Scientist: The target is 8-oxo-dGTP diphosphatase from Bacteroidota, and the binder is a 120-residue nanobody.

Target sequence: MLYVTCALIIHQEKILICQRSEKMKLPLKWEFPGGKIEAGESKKDCLIREIKEELHLDIEVNEPLQMVEHHYIDFSLQLFPFVCTVIAGELTPQEHAQAIWVSRQQLMNYDWAEADIPIVKEFLSGNIIKD

Starting nanobody: DVQLVESGGGLVQAGGSLRLSCAASGFTLKDEKTYWGRQAPGKGREWVSDILDDGGPAYYASSVKGRFTISRDNAKNTLYLQMNNLKPEDTALYYCVKRTGDGSYDLHVWGQGTQVTVSS

Structure prediction before any mutation:
């Protein structure tokens, strides 16, 4: 069981989404960026660290969304999503094939990883926090 | 066996300098995502600096920009962090980290770290 955080990063009413590379598991699927929680690390500290590693952005971690438990063929995860805002930095994707800012209306147009789909639906069904 | 071994830490007065080394074995530094991180007492792990592939730019956390310089020696398979004008808030365990490159599901290989203590 993997324990993973992810960030719905909102900036100027757009949401950052990332496409997994061809060499990753779930190749070319879209996801919210984040990472695996390390021993002794809080979910918020993990997310701040992972977003810096992957994208070189400084973020503020805000309200959580509902945790998603998902079972893929080869692994299972609990995914802990948070709404976030950008404090500083310039978006510089380190591993993803793409990282782009999209409008709320465009979110359902992407080929999401299955675990991320409930998060997209929860965000679209309510007004969490918009920046 | 993938290993990361840090060295060069120690006790230094504020305003001083240290040069940290991270010797990598079991993989080639220029082909992998490797970075410097630190963990201050009672704090979470903080990304400090990385360097892109040969010829690419280096990146720094805002708290160390202008004071720290990352470099890589491919012949020695070693990553360096030159730390100048050290401040007490730079006191931390400094470590290098290798990423496996699987996005949100990435596995990290952590060095054991080298302690840096900056006295005022």
């Amino acid at each position: 069981m993997l324990y993973v955080t992810c960030a719905l990063i909102i900036h100027q009413e757009k949401i950052l989404i990332c496409q997994r590379s061809e060499k990753m598991k779930l190749p070319l699927k879209w996801e919210f960026p984040g990472g695996k929680i390390e021993a002794g690390e809080s979910k918020k500290d993990c997310l701040i660290r992972e977003i810096k590693e992957e994208l070189h952005l400084d973020i503020e971690v805000n309200e959580p969304l509902q945790m998603v438990e998902h079972h893929y063929i080869d692994f299972s995860l609990q995914l802990f999503p948070f709404v976030c805002t950008v404090i500083a930095g310039e978006l510089t994707p380190q591993e993803h094939a793409q990282a782009i800012w999209v409008s709320r209306q465009q979110l359902m147009n992407y080929d999401w990883a299955e675990a991320d789909i409930p998060i997209v639906k929860e965000f679209l069904s309510g007004n969490i926090i918009k920046d | 066996d993938v290993q990361l071994v840090e060295s060069g830490g120690g006790l230094v007065q504020a305003g001083g300098s240290l040069r940290l080394s991270c010797a990598a074995s079991g993989f080639t530094l220029k082909d992998e995502k490797t970075y410097w991180g630190r963990q201050a007492p009672g704090k979470g792990r903080e990304w400090v600096s990385d360097i892109l592939d040969d010829g690419g730019p280096a990146y720094y956390a805002s708290s160390v920009k202008g004071r720290f310089t990352i470099s890589r020696d491919n012949a020695k398979n070693t990553l360096y962090l030159q730390m100048n004008n050290l401040k007490p808030e730079d006191t931390a365990l400094y470590y290098c980290v290798k990423r496996t490159g699987d996005g949100s599901y990435d596995l990290h290989v952590w060095g054991q770290g080298t302690q840096v203590t900056v006295s005022s």

What is the site like?

Colleague: It spans an acidic helix bearing target Glu50, Glu53 and Glu54, strands carrying Val4, Arg20 and Glu31, and nearby loops. All structures and outcomes here come from computation, not measurement.

Scientist: Would the binder edit Tyr35→Lys in CDR1 be worth keeping?

Colleague: No, predicted binding declines. Tyr35 hydrogen-bonds to target Glu53 and rests against it. Lysine offers a complementary charge, but the variant has no reliable pose to explain the loss. The start remains our baseline, the best design so far.

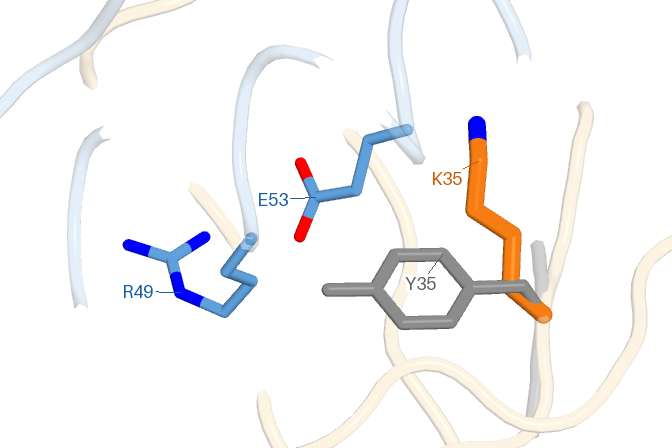
Tyr35→Lys overlaid on the earlier pose near target Arg49 and Glu53, with the old side chain gray, the new orange and target residues blue. The close-ups each come from a single predicted structure, whose polar contacts are dashed; the text goes by what most predictions agree on, which may be fewer bonds.

Scientist: Quick check on Gly101→Tyr with Ser104→Arg in CDR3: gain, loss, or wash?

Colleague: A large predicted gain, and the new baseline. Where serine hydrogen-bonds to target Glu31, arginine forms salt bridges with Glu31 and Asp116 and lies against Val4 and Leu79. Binder Tyr101 adds packing against target Lys23 and Met24, so either edit could contribute.

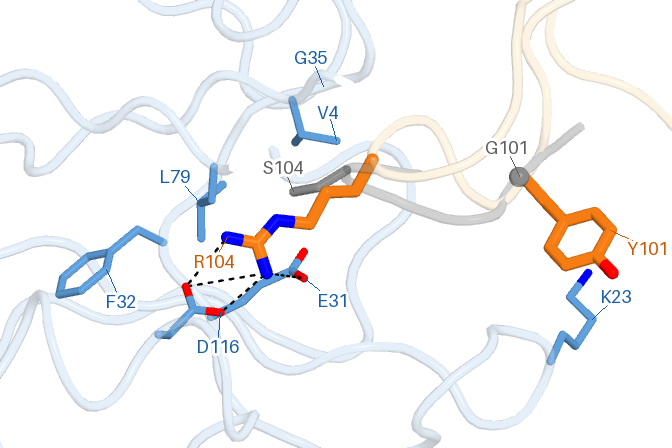
Ser104→Arg and Gly101→Tyr, with target Val4, Lys23, Glu31, Leu79 and Asp116.

Scientist: Would Arg104→Ile with Tyr105→Gly bind less well than the baseline?

Colleague: Yes, less well, as modelled. Isoleucine cannot form arginine's salt bridges, and glycine removes the ring touching target Val4, Leu26, Phe75 and their neighbours. The pose also shifts.

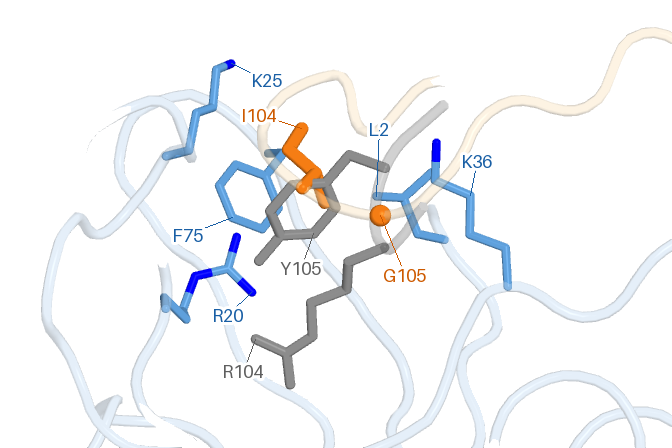
Arg104→Ile and Tyr105→Gly, with the old binder overlaid on the new pose, near target Leu2, Lys25, Lys36 and Phe75.

Scientist: Consider Asp50→Ser in CDR2 with Asp102→Thr in CDR3. Do they raise, lower, or preserve binding?

Colleague: They sharply lower predicted binding. In the baseline, Asp50 hydrogen-bonds to target His56, and Asp102 pairs with target Arg20. Removing those carboxylates may be costly, though the new contacts are too uncertain to describe.

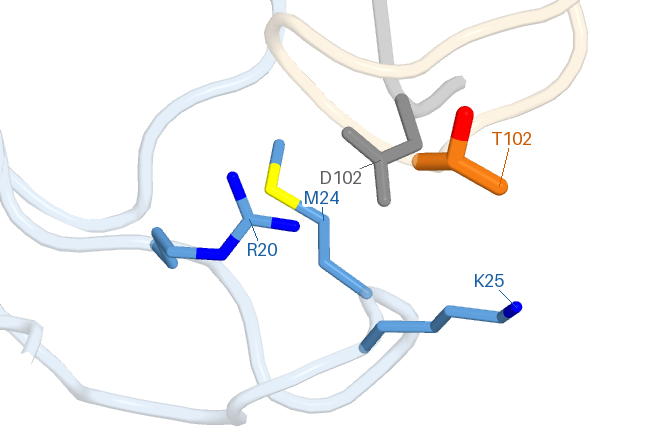
Asp102→Thr beside target Arg20, Met24 and Lys25.

Scientist: What does Arg104→Ser with Asp106→Tyr do to binding?

Colleague: It weakens predicted binding. Arginine's bridges to target Glu31 and Asp116 disappear, while position 106 trades a bridge to target Lys25 for packing against Glu95. The binder shifts, and its Asp102 loses the bridge to target Arg20.

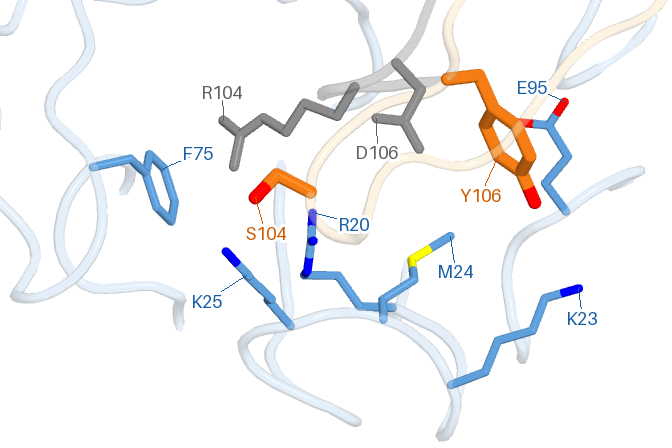
Arg104→Ser and Asp106→Tyr, with the old binder overlaid on the new pose, near target Arg20, Lys25, Phe75 and Glu95.

Scientist: If Arg99→Asn and His108→Arg were adopted in CDR3, would they be worth keeping?

Colleague: No, computed binding declines. Arg99 bridges to target Glu53 and Glu95, which asparagine only grazes. The new Arg108 takes over those partners and adds target Glu50, but sits near target Arg49, where repulsion may offset the benefit.

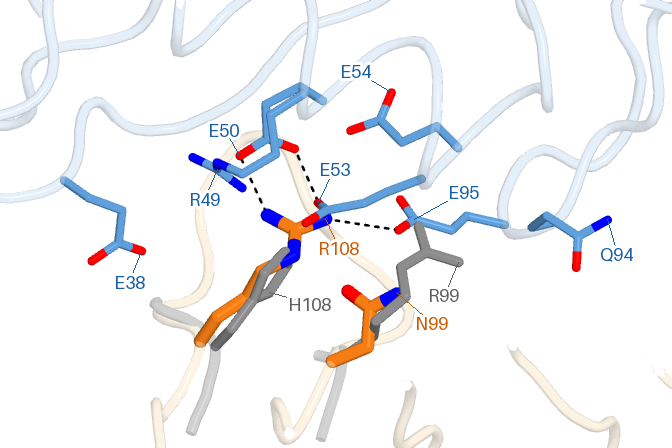
His108→Arg and Arg99→Asn among target Arg49, Glu50, Glu53 and Glu95.

Scientist: Tyr59→Gly in CDR2 with Gly103→Gln in CDR3: gain, loss, or wash?

Colleague: A large predicted loss. Tyrosine's contact with target His56 vanishes. Glutamine adds hydrogen bonds to target Glu50 and Glu53 but loses glycine's backbone bond to Glu95. Extra polar contacts need not improve a design, and either edit could be responsible.

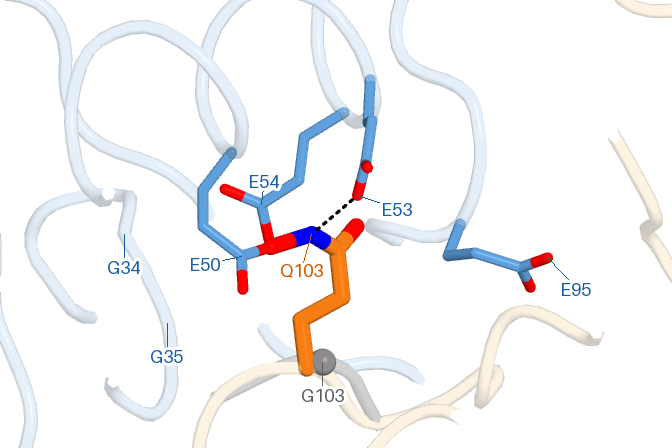
Gly103→Gln near target Glu50, Glu53, Glu54 and Glu95.

Scientist: Would Gly103→Trp alone bind less well than the baseline?

Colleague: Yes, far less well, by prediction. Glycine's backbone hydrogen-bonds to target Lys36 and Glu95. A bulky ring probably fits poorly in so close an approach, although the variant cannot be placed reliably.

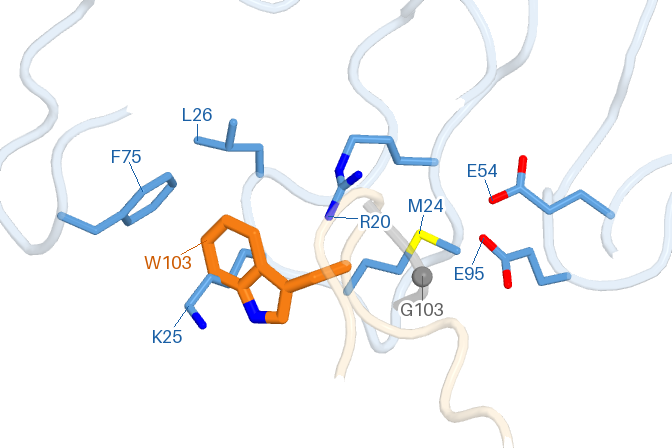
Gly103→Trp overlaid on the earlier pose near target Arg20, Met24, Leu26 and Glu95.

Scientist: Consider Tyr101→Gly with Leu107→Asp in CDR3. Is binding raised, lowered, or preserved?

Colleague: Raised, in the prediction, so both edits carry forward. Position 107 replaces packing against target Lys36 with a salt bridge. Tyrosine's packing goes, but binder Asp102 gains a backbone hydrogen bond to target Arg20. This suggests Tyr101 is dispensable, without isolating either edit.

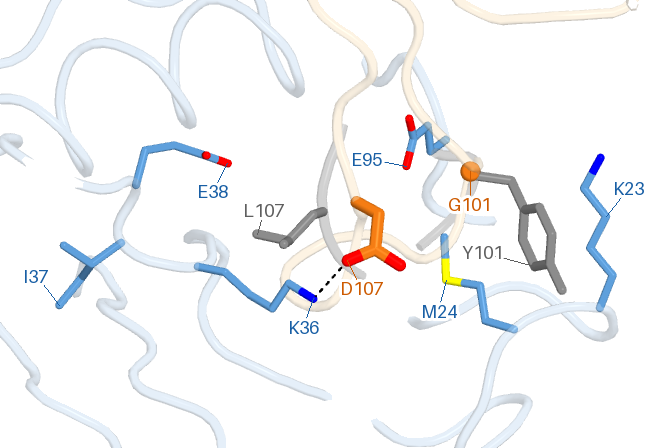
Tyr101→Gly and Leu107→Asp, with target Lys23, Met24, Lys36 and Glu95.

Scientist: What does Arg99→Lys with Asp102→Leu do?

Colleague: It weakens modelled binding. Lysine keeps arginine's bridges to the target glutamates. Leucine still touches target Met24 but loses aspartate's bridges and hydrogen bonds to Arg20 and Lys25, which is plausibly the greater cost.

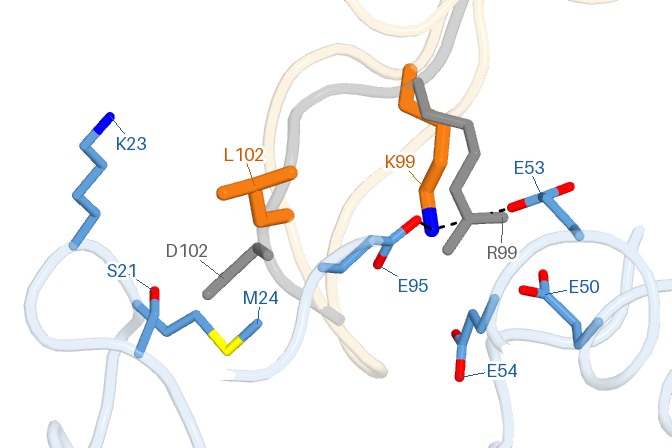
Arg99→Lys and Asp102→Leu, with target Met24, Glu50, Glu53, Glu54 and Glu95.

Scientist: Would Asp107→Ile be worth keeping?

Colleague: Yes, predicted binding improves, making this the baseline. The bridge to target Lys36 gives way to a glancing touch, so the direct contacts don't explain it. Neighbours might: binder His108 gains a hydrogen bond to target Glu50, and binder Asp106 no longer sits near target Glu54's like charge.

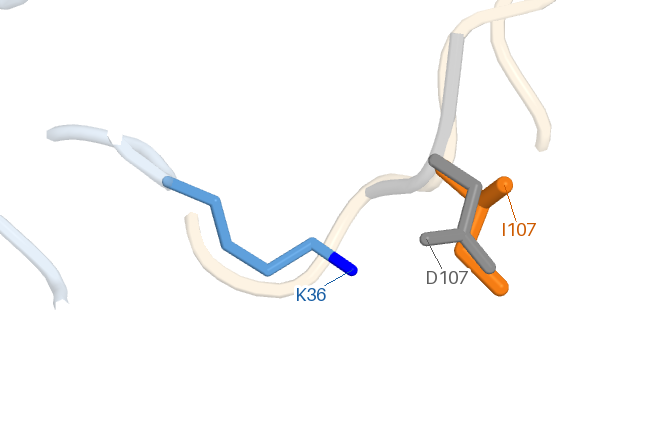
Asp107→Ile beside target Lys36.

Scientist: Quick check on Arg104→His: gain, loss, or wash?

Colleague: A predicted loss. Histidine keeps much of the packing and hydrogen-bonds to target Glu31, but loses the Leu79 contact and the salt bridges to Glu31 and Asp116. This lone edit suggests that arginine's reach and charge matter.

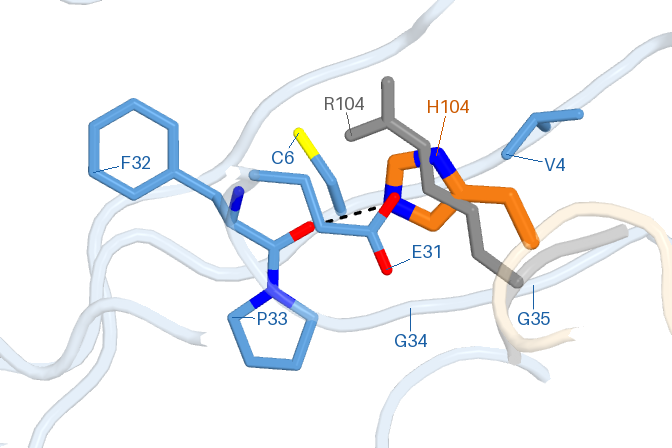
Arg104→His near target Val4, Glu31, Phe32 and Gly34.

Scientist: Would the design with Arg99→Lys and His108→Tyr bind less well than the baseline?

Colleague: Yes, it is expected to bind far less well. Position 99 loses its bridge to target Glu50 and its packing against Glu53 and Glu95. Tyrosine preserves histidine's hydrogen bonds to target Glu50 and Glu53, but not to Arg49. The two effects cannot be separated.

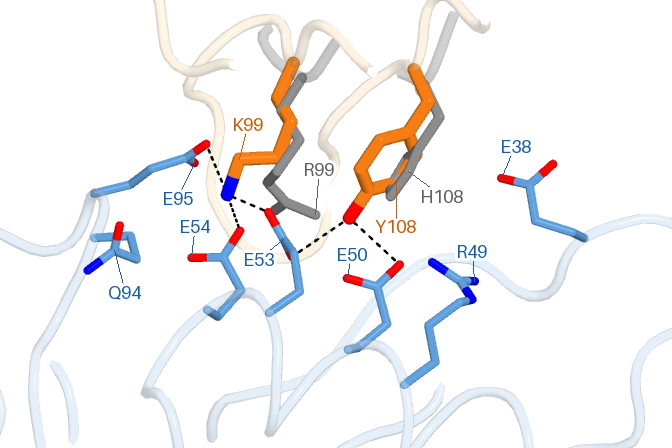
Arg99→Lys and His108→Tyr among target Arg49, Glu50, Glu53 and Glu95.

Scientist: Consider Arg104→Tyr with Asp106→Gly. Do they raise, lower, or preserve binding?

Colleague: They greatly lower computed binding. Tyrosine packs more widely, reaching target Cys6 and Pro33, but offers Glu31 and Asp116 no countercharge. Glycine removes a like charge near target Glu95 and hydrogen-bonds to Lys36 through its backbone, yet may loosen the loop.

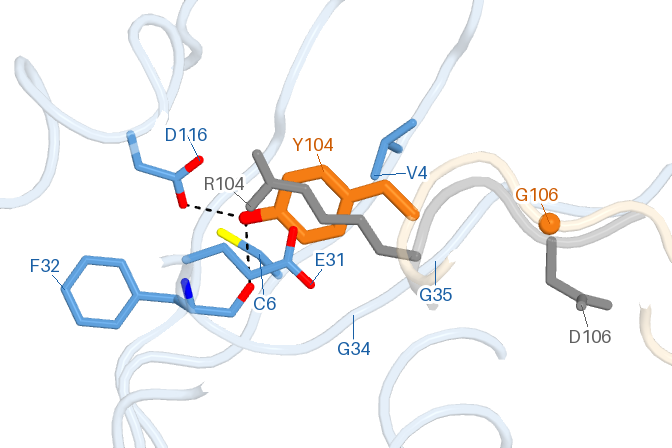
Arg104→Tyr and Asp106→Gly, with target Val4, Cys6, Glu31 and Asp116.

Scientist: What does Arg99→Lys with Asp102→Leu do now that the baseline carries Ile107?

Colleague: Again it weakens predicted binding. Leucine forfeits the bridges to target Arg20 and Lys25, and here lysine pairs only with target Glu53 and Glu95, missing Glu50 and Glu54.

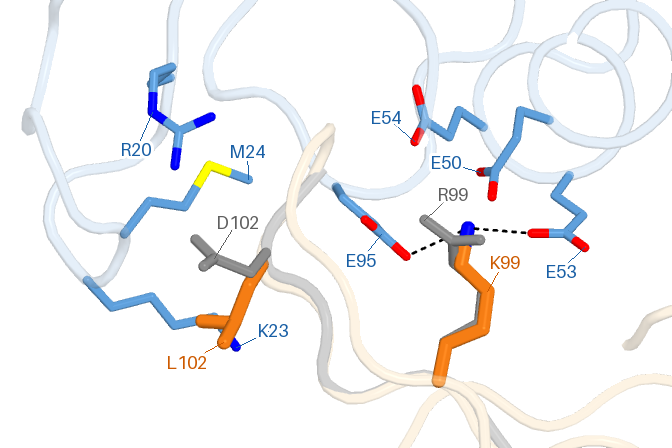
Arg99→Lys and Asp102→Leu, with target Arg20, Met24, Glu53 and Glu95.

Scientist: Which design comes out best overall?

Colleague: The one that differs from the start by Ser104→Arg and Leu107→Ile. It is predicted to bind far better, with a confidently modelled interface.

Its sequence: DVQLVESGGGLVQAGGSLRLSCAASGFTLKDEKTYWGRQAPGKGREWVSDILDDGGPAYYASSVKGRFTISRDNAKNTLYLQMNNLKPEDTALYYCVKRTGDGRYDIHVWGQGTQVTVSS

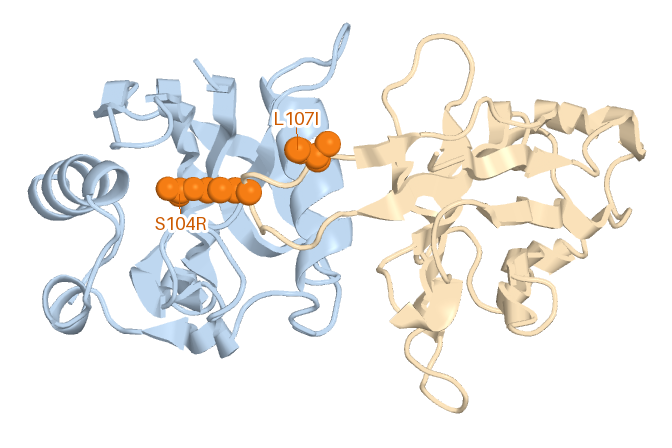
The whole final complex, target pale blue and binder pale orange, with the changed side chains, Arg104 and Ile107, as orange spheres.

Scientist: So what does this target want from a binder?

Colleague: The predictions favor a CDR3 that matches charges locally: arginine at 104 for target Glu31 and Asp116, arginine at 99 for the glutamate cluster, and aspartate at 102 for target Arg20 and Lys25. They also favor glycine at 103, tyrosine at 105, histidine at 108, and isoleucine over aspartate at 107. Support for 99, 102, 105 and 108 comes only from paired edits.

Elsewhere, binder Tyr35 and Tyr59 supply aromatic packing, as do the untested framework residues Trp47 and Trp110, while Asp50 hydrogen-bonds to target His56. The predictions argue against lysine at 35, bulk at 103, and trading charge pairs at 102 or 104 for packing alone.